# Substitutions in a nanobody designed against a DNA-entry nuclease

The target is a DNA-entry nuclease from Paenibacillaceae, possibly a single domain of it. The site combines helical surfaces with neighbouring loops, and the binder is a 125-residue nanobody. All structures and binding effects described here are model predictions, and experiments might show otherwise.

Target sequence: MQGDGVRYDRYNRMLYHPDYHPNQGKPYTTKENAYLCKHYIRGQVKTLALDMGRTEHSIRQHVNELRRLGQFDHYKSMVFKDE

Starting nanobody sequence: DVQLVESGGGLVNPGGSLRLSCAASGRKKDIPIMGWFRQAPGKEREFVVAITLSGHTEDAVSLEGRFTISRDNAKNTVYLQINSLRPEDTAVYYCASGRPAIGLDLSSESRYDYWGQGTLVTVSS

Co-folded model of the target and the binder:
């Protein structure tokens, strides 16, 4: 495996890399908030962060904010329709 | 950067089952989204099913749950299990890989950057 410039902090969380985190710094859409809250499971944030194209740190910060605002359960229970 | 090779297509009787495979190679990165599309003769290519790195799946509602995707991250391979095959399932099946996008809509072809050459599934009468 060739090195790809991926760096990790001391907790083994991937630091920002443009190939892995194309959504970093962008606002969360309603659908993203729902996906995040439905799939936020302890011990599995690494894969969720990669799915969403954001760093693990950003995901954890955003969940903390949603919980502080009382919005986590709202998004977790949200249902979407096509059109 | 990514090459996708489908396999497992062939001729199958109605009511039968078939398992397709898609092996990804090239630069060894975690691939966030992998999906299956199909194109029947004379028709537009359509979404079948996709899976994220965390194991979340979305499938086309019209396919009634007959198509199941799974992935083996150690092998960089995804599988498509097709059950209760019908003549209208006859198509070339394409594997695709994509980057995460805002909105997490897995069904749009525009989210997939790399495509395989396809594998033909024919359901006889």
């Amino acid at each position: 495996m060739q090195g790809d410039g991926v760096r990790y902090d001391r907790y083994n969380r991937m630091l920002y890399h443009p190939d892995y985190h194309p959504n970093q710094g962008k606002p969360y859409t309603t659908k993203e908030n729902a996906y995040l809250c439905k799939h936020y499971i302890r011990g599995q944030v690494k894969t969720l962060a990669l799915d969403m194209g954001r760093t693990e740190h950003s995901i954890r910060q955003h969940v903390n904010e949603l919980r502080r605002l009382g919005q986590f359960d709202h998004y977790k229970s949200m249902v979407f329709k096509d059109e | 950067d990514v090459q996708l090779v489908e396999s497992g297509g062939g001729l199958v009787n109605p009511g039968g089952s078939l398992r397709l495979s898609c092996a990804a190679s090239g630069r060894k990165k975690d691939i966030p989204i992998m999906g299956w599309f199909r194109q029947a003769p004379g028709k537009e290519r359509e979404f079948v099913v996709a899976i994220t790195l965390s194991g979340h799946t979305e499938d086309a509602v019209s396919l009634e749950g007959r198509f199941t995707i799974s992935r083996d991250n150690a092998k960089n391979t995804v599988y498509l299990q097709i059950n209760s095959l019908r003549p209208e399932d006859t198509a070339v099946y394409y594997c695709a890989s994509g980057r995460p996008a805002i909105g997490l809509d897995l069904s749009s072809e525009s989210r997939y950057d790399y495509w395989g050459q396809g594998t033909l599934v024919t359901v006889s009468s």

Residues are numbered sequentially along each chain, without an antibody numbering scheme. Each mutant is made from, and compared with, the current lead, meaning the best design so far.

Mutant 1. Swapped into the starting nanobody, Pro32Ile is predicted to boost binding. The CDR1 proline only grazes target Leu50 and Asp51, whereas isoleucine packs against Leu50. A branched aliphatic side chain probably makes better use of this hydrophobic surface. The mutant becomes the current lead.

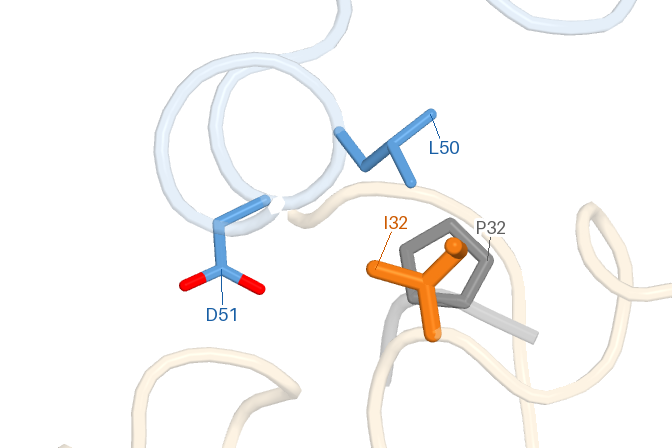
Pro32Ile beside target Leu50 and Asp51, with the old side chain gray, the new one orange and target residues blue. These views use one predicted model apiece and draw its polar contacts as dashes; some don't hold up in repeat predictions, and the text doesn't count them.

Mutant 2. With Ser54Glu in CDR2, the nanobody is expected to be a looser partner. Serine hydrogen-bonds to target Tyr35 and Asp51 and rests on Thr47. The mutant yields no reliable pose, so its contacts are unknown, but repulsion between glutamate and Asp51 is a plausible cause. Serine stays.

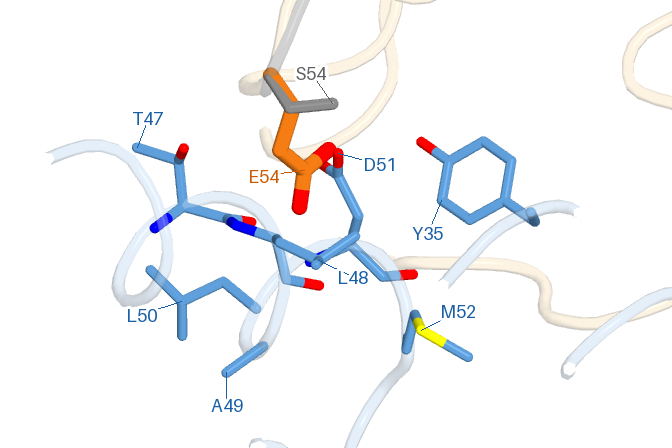
Ser54Glu laid onto the earlier design's pose, near target Tyr35, Thr47 and Asp51.

Mutant 3. The Leu53Asn mutant engages the target less strongly than the current lead in the model. This CDR2 leucine packs on target Thr47 and Leu50, while asparagine keeps only the backbone hydrogen bond to Asp51. Binder Thr52 also loses its hydrogen bond to target Tyr35. The shorter, polar amide seems a poor replacement for nonpolar packing, and leucine is retained.

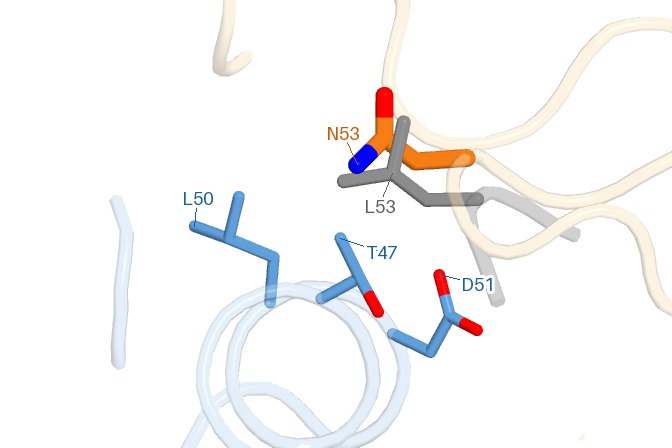
Leu53Asn with target Thr47, Leu50 and Asp51.

Mutant 4. Introducing Lys29Tyr into CDR1 improves predicted binding. Both side chains lie against target Asp19 and Tyr20, but in the mutant binder Arg99 gains a salt bridge with Asp19 and binder Pro100 packs on target Pro22. The ring may offer a firmer surface than flexible lysine while leaving the aspartate free to pair with arginine. Tyr29 is carried forward.

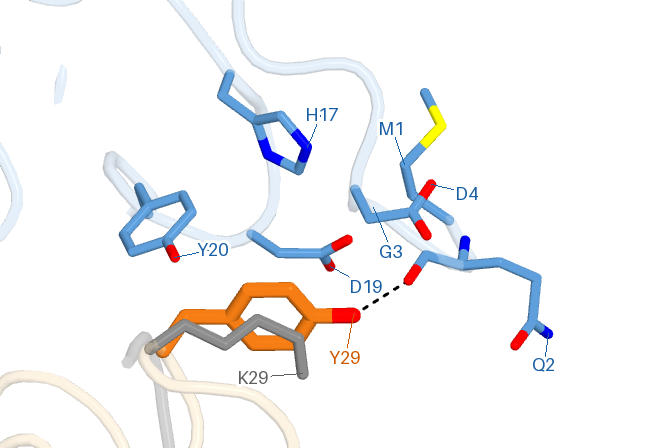
Lys29Tyr with target His17, Asp19 and Tyr20.

Mutant 5. If His56Val is engineered into CDR2, the target is predicted to find the nanobody a tighter partner. Histidine packs on target Tyr35 in the current lead, and valine on both Tyr35 and His39. A compact side chain may sit more easily against these rings, although binder Thr52 gives up its hydrogen bond to Tyr35. Val56 is adopted.

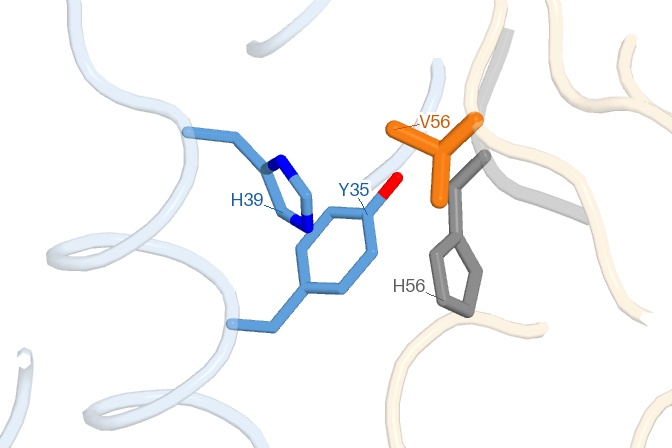
His56Val with target Tyr35 and His39.

Mutant 6. The Ile32Tyr mutant is computed to bind far less strongly than the current lead. Tyrosine trades packing on target Leu50 for contact with Pro22 and Asp51 and a hydrogen bond to the Tyr20 backbone. The pose shifts, and binder Tyr29 reaches target Pro22, but the Arg99 salt bridge and packing by binder Val56 and Pro100 are disrupted. The ring is probably too large for the original arrangement, and isoleucine stays.

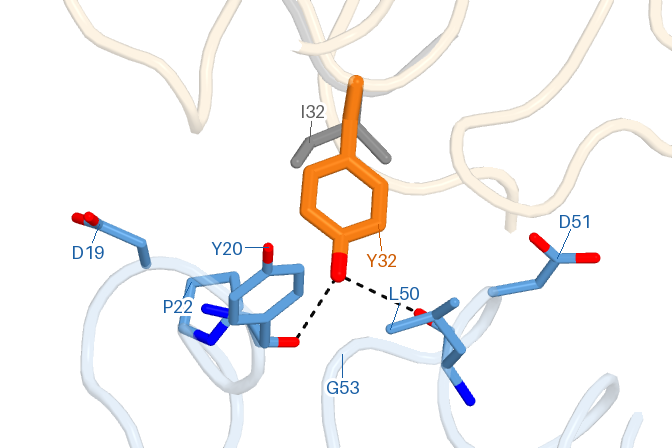
Ile32Tyr, with the old binder laid onto the new pose, near target Tyr20, Pro22, Leu50 and Asp51.

Mutant 7. Together, Lys28Pro, Val56Gly and Ile102Phe impair predicted binding. Proline preserves the CDR1 contact with target Tyr20, and phenylalanine in CDR3 adds Glu32 to isoleucine's partners, Tyr35 and Met52. Glycine loses target His39 and scarcely reaches Tyr35, while binder Ser54 exchanges packing on Thr47 for a hydrogen bond to Tyr35. Removing the valine side chain may be costly, but the three effects cannot be separated. None is kept.

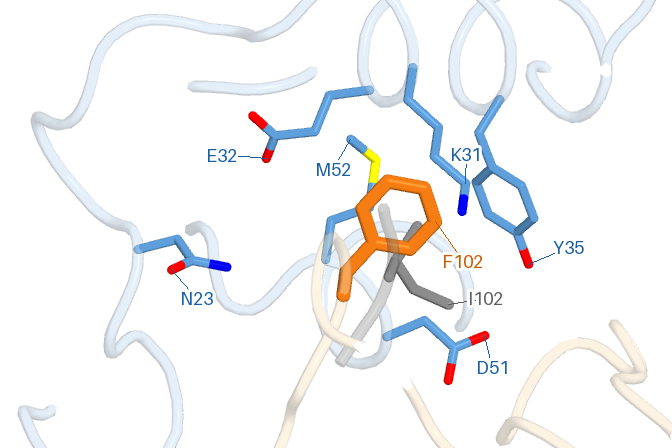
Ile102Phe with target Glu32, Tyr35 and Met52.

Mutant 8. With Lys28Thr, Ser54Leu and Pro100Ala combined, the nanobody is expected to be a tighter partner. Threonine maintains contact with target Tyr20. Leucine gives up serine's side-chain hydrogen bond to Asp51 but keeps the backbone one, and packs across Tyr35, His39, Gln44, Thr47, Leu48 and Asp51. In CDR3, proline's packing on target Pro22 and Gly53 gives way to alanine's light contact with the Leu50–Gly53 stretch. Binder Thr52 regains its bond to Tyr35. Leucine's broader packing is a plausible contributor, though no substitution is tested alone, and all three are carried forward.

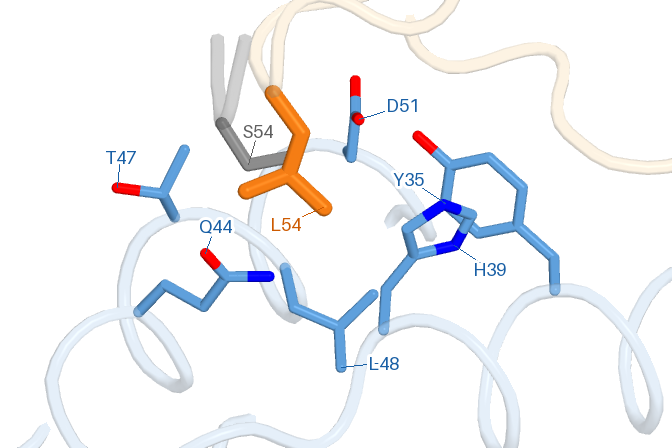
Ser54Leu with target Tyr35, His39, Gln44, Thr47, Leu48 and Asp51.

Mutant 9. The Thr28Val mutant engages the target about as strongly as the current lead in the model. These similarly shaped residues both rest on target Tyr20, suggesting that the hydroxyl matters little. Binder Ala100 gains packing on target Pro22 without evident benefit. Threonine remains.

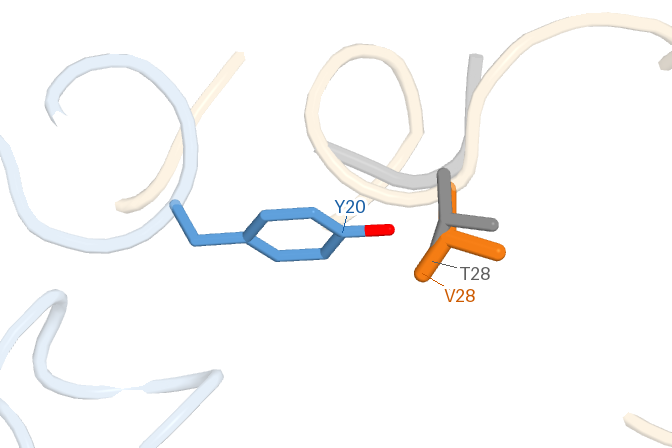
Thr28Val with target Tyr20.

Mutant 10. Swapped into the current lead, Val56Ser leaves predicted binding essentially unaltered. Serine keeps the contact with target Tyr35 and loses that with His39. The earlier advantage of valine over histidine may therefore owe more to small size than to hydrophobicity or the His39 contact. Valine is retained.

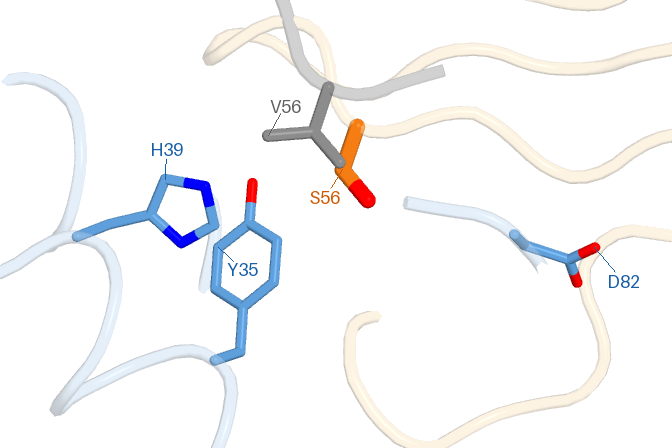
Val56Ser with target Tyr35, His39 and Asp82.

Mutant 11. If Ile102Tyr is introduced, the target is predicted to find the nanobody a tighter partner. Isoleucine packs on target Glu32, Tyr35, Asp51 and Met52. Tyrosine instead lies against Asn23, Lys26, Thr29 and Glu32 and hydrogen-bonds to the Pro27 backbone. Binder Leu104 gains packing on target Glu32 and Tyr35 and a backbone hydrogen bond to Lys31. A ring tipped with a hydroxyl, which the phenylalanine of mutant 7 lacks, appears to suit this polar loop. The mutant becomes the current lead.

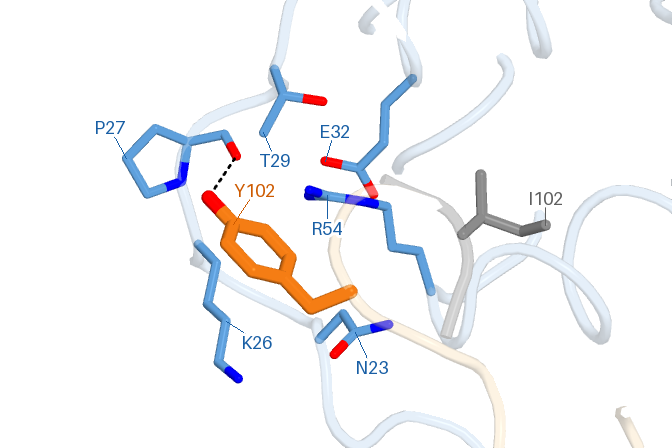
Ile102Tyr, with the old binder laid onto the new pose, near target Asn23, Lys26, Pro27, Thr29 and Glu32.

Mutant 12. The Leu104Phe mutant is computed to bind about as strongly as the current lead. The CDR3 ring keeps leucine's packing on target Glu32 and Tyr35 and extends to Lys31, Asp51 and Met52, but the backbone hydrogen bond to Lys31 disappears. The gain and loss may cancel. Leucine stays.

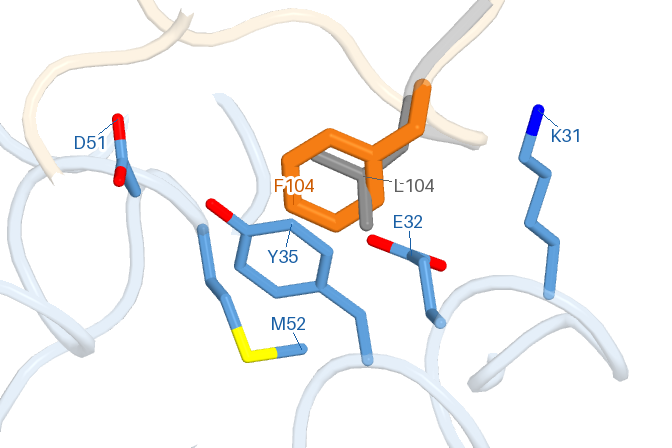
Leu104Phe with target Lys31, Glu32, Tyr35, Asp51 and Met52.

Mutant 13. In combination, Thr28Tyr, Ile32Phe and Val56Asn severely impair predicted binding. Position 28 leaves target Tyr20 for Lys46 and Leu50, phenylalanine spreads from Leu50 onto Thr47 and Asp51, and asparagine replaces packing on Tyr35 and His39 with a hydrogen bond to Tyr35. Binder Leu54 now packs on Asp51 but loses its backbone bond to it and its contact with Tyr35. Crowding at position 32 would be consistent with mutant 6, although no single cause is isolated. All three are discarded.

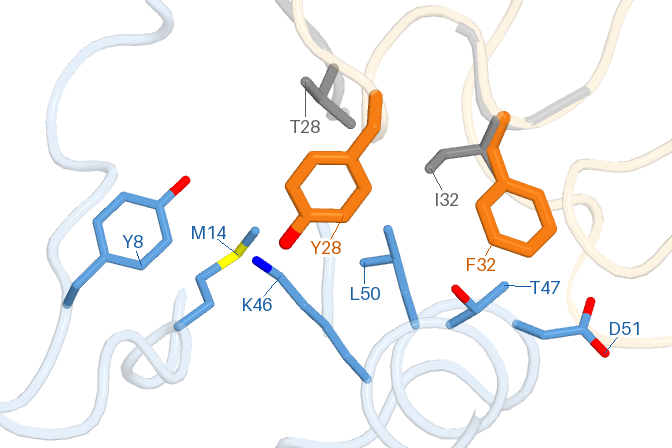
Ile32Phe and Thr28Tyr, with the old binder laid onto the new pose, near target Lys46, Thr47, Leu50 and Asp51.

Mutant 14. With Leu54Phe, the nanobody is expected to be a much looser partner. The ring still meets target His39, Gln44, Thr47 and Leu48, but loses Tyr35 and packs on Asp51 without the backbone hydrogen bond. The pose shifts, separating binder Thr28, Tyr29 and Thr52 from target Tyr20, Asp19 and Tyr35, respectively. New CDR1 contacts with target Met14, Tyr20 and Leu50 do not compensate. The pocket apparently fits leucine better than a bulkier, rigid ring, and leucine is kept.

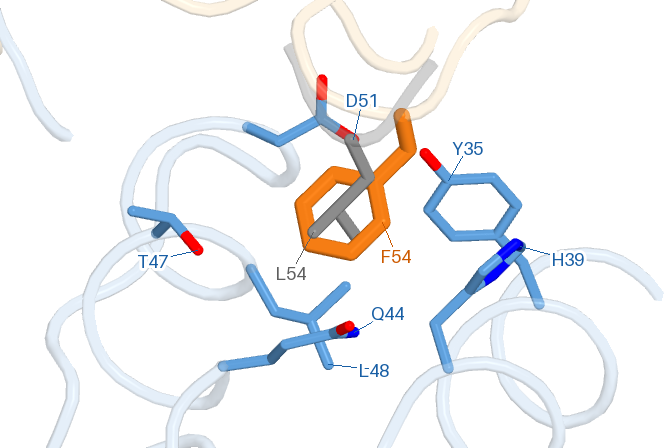
Leu54Phe with target Tyr35, His39, Gln44, Thr47, Leu48 and Asp51.

Mutant 15. The Ala101Gly mutant engages the target less strongly than the current lead in the model. Alanine only brushes target Asn23 and Asp51, and glycine only Asn23, while binder Leu54 loses contact with target Tyr35. The local contacts explain little, though glycine may make CDR3 more flexible. Alanine remains.

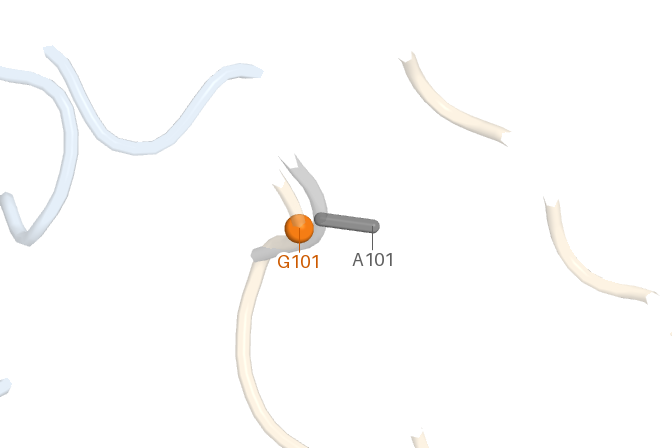
Ala101Gly, with no target residue close enough to be drawn.

Mutant 16. Swapped into the current lead, Ala100Ile weakens predicted binding. Alanine lies lightly against target Pro22, Asn23 and the Leu50–Gly53 stretch, whereas isoleucine packs on Asp51 and Met52 alone. The larger side chain may keep CDR3 from settling close to this surface. The substitution is not kept.

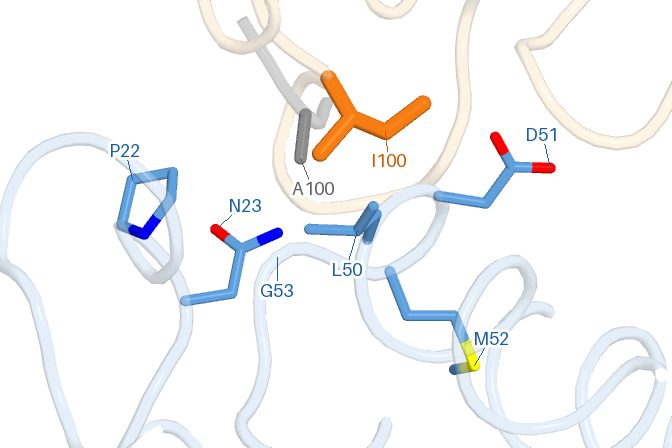
Ala100Ile with target Pro22, Asn23 and Leu50 through Gly53.

Mutant 17. If Ala100Val is introduced, the target is predicted to find the nanobody a looser partner. Like isoleucine, valine concentrates its contact on target Asp51 and Met52. Binder Leu54 also loses target Tyr35, and binder Leu104 its backbone bond to Lys31. Both results suggest little room for a β-branched side chain, and alanine stays.

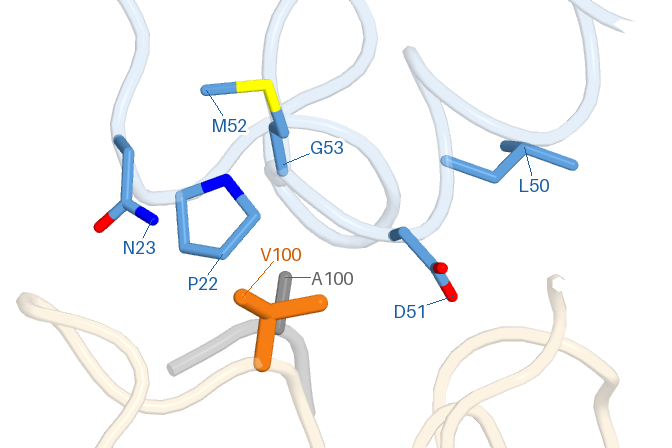
Ala100Val with target Pro22, Asn23 and Leu50 through Gly53.

The best design overall is mutant 11, which carries Lys28Thr, Lys29Tyr, Pro32Ile, Ser54Leu, His56Val, Pro100Ala and Ile102Tyr. It is predicted to bind far better than the starting nanobody, with a confidently modelled interface.

Final nanobody sequence: DVQLVESGGGLVNPGGSLRLSCAASGRTYDIIIMGWFRQAPGKEREFVVAITLLGVTEDAVSLEGRFTISRDNAKNTVYLQINSLRPEDTAVYYCASGRAAYGLDLSSESRYDYWGQGTLVTVSS

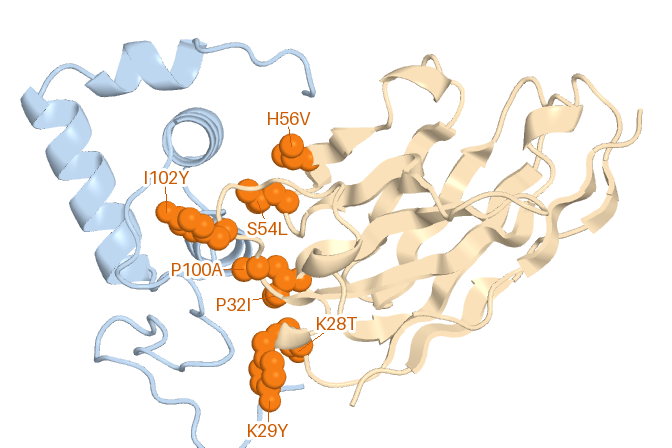
The final complex, with the target pale blue, the binder pale orange and side chains that differ from the start shown as orange spheres.

Against this target, the predictions favor aliphatic packing combined with hydrogen bonds to Asp51. In CDR2, binder Leu53 covers target Thr47 and Leu50, and binder Leu54 fills the pocket lined by Tyr35, His39, Gln44, Thr47 and Leu48. Both bond to Asp51 through their backbones, while binder Thr52 bonds to Asp51 and Tyr35. Position 56 does well with a small side chain, either valine or serine.

In CDR1, the predictions favor isoleucine at 32 against target Leu50 and tyrosine at 29 against Asp19 and Tyr20, with threonine or valine at 28. In CDR3, they favor tyrosine at 102 reaching the target's Pro27 backbone and alanine at 100 and 101, with binder Arg99 paired to target Asp19. Position 104 accepts leucine or phenylalanine.

The predictions disfavor asparagine at binder position 53, glutamate at 54, β-branching at 100 and glycine at 101. The largest computed losses all involve an aromatic ring at 32 or 54, where new local contacts come with the loss of established ones elsewhere in the interface.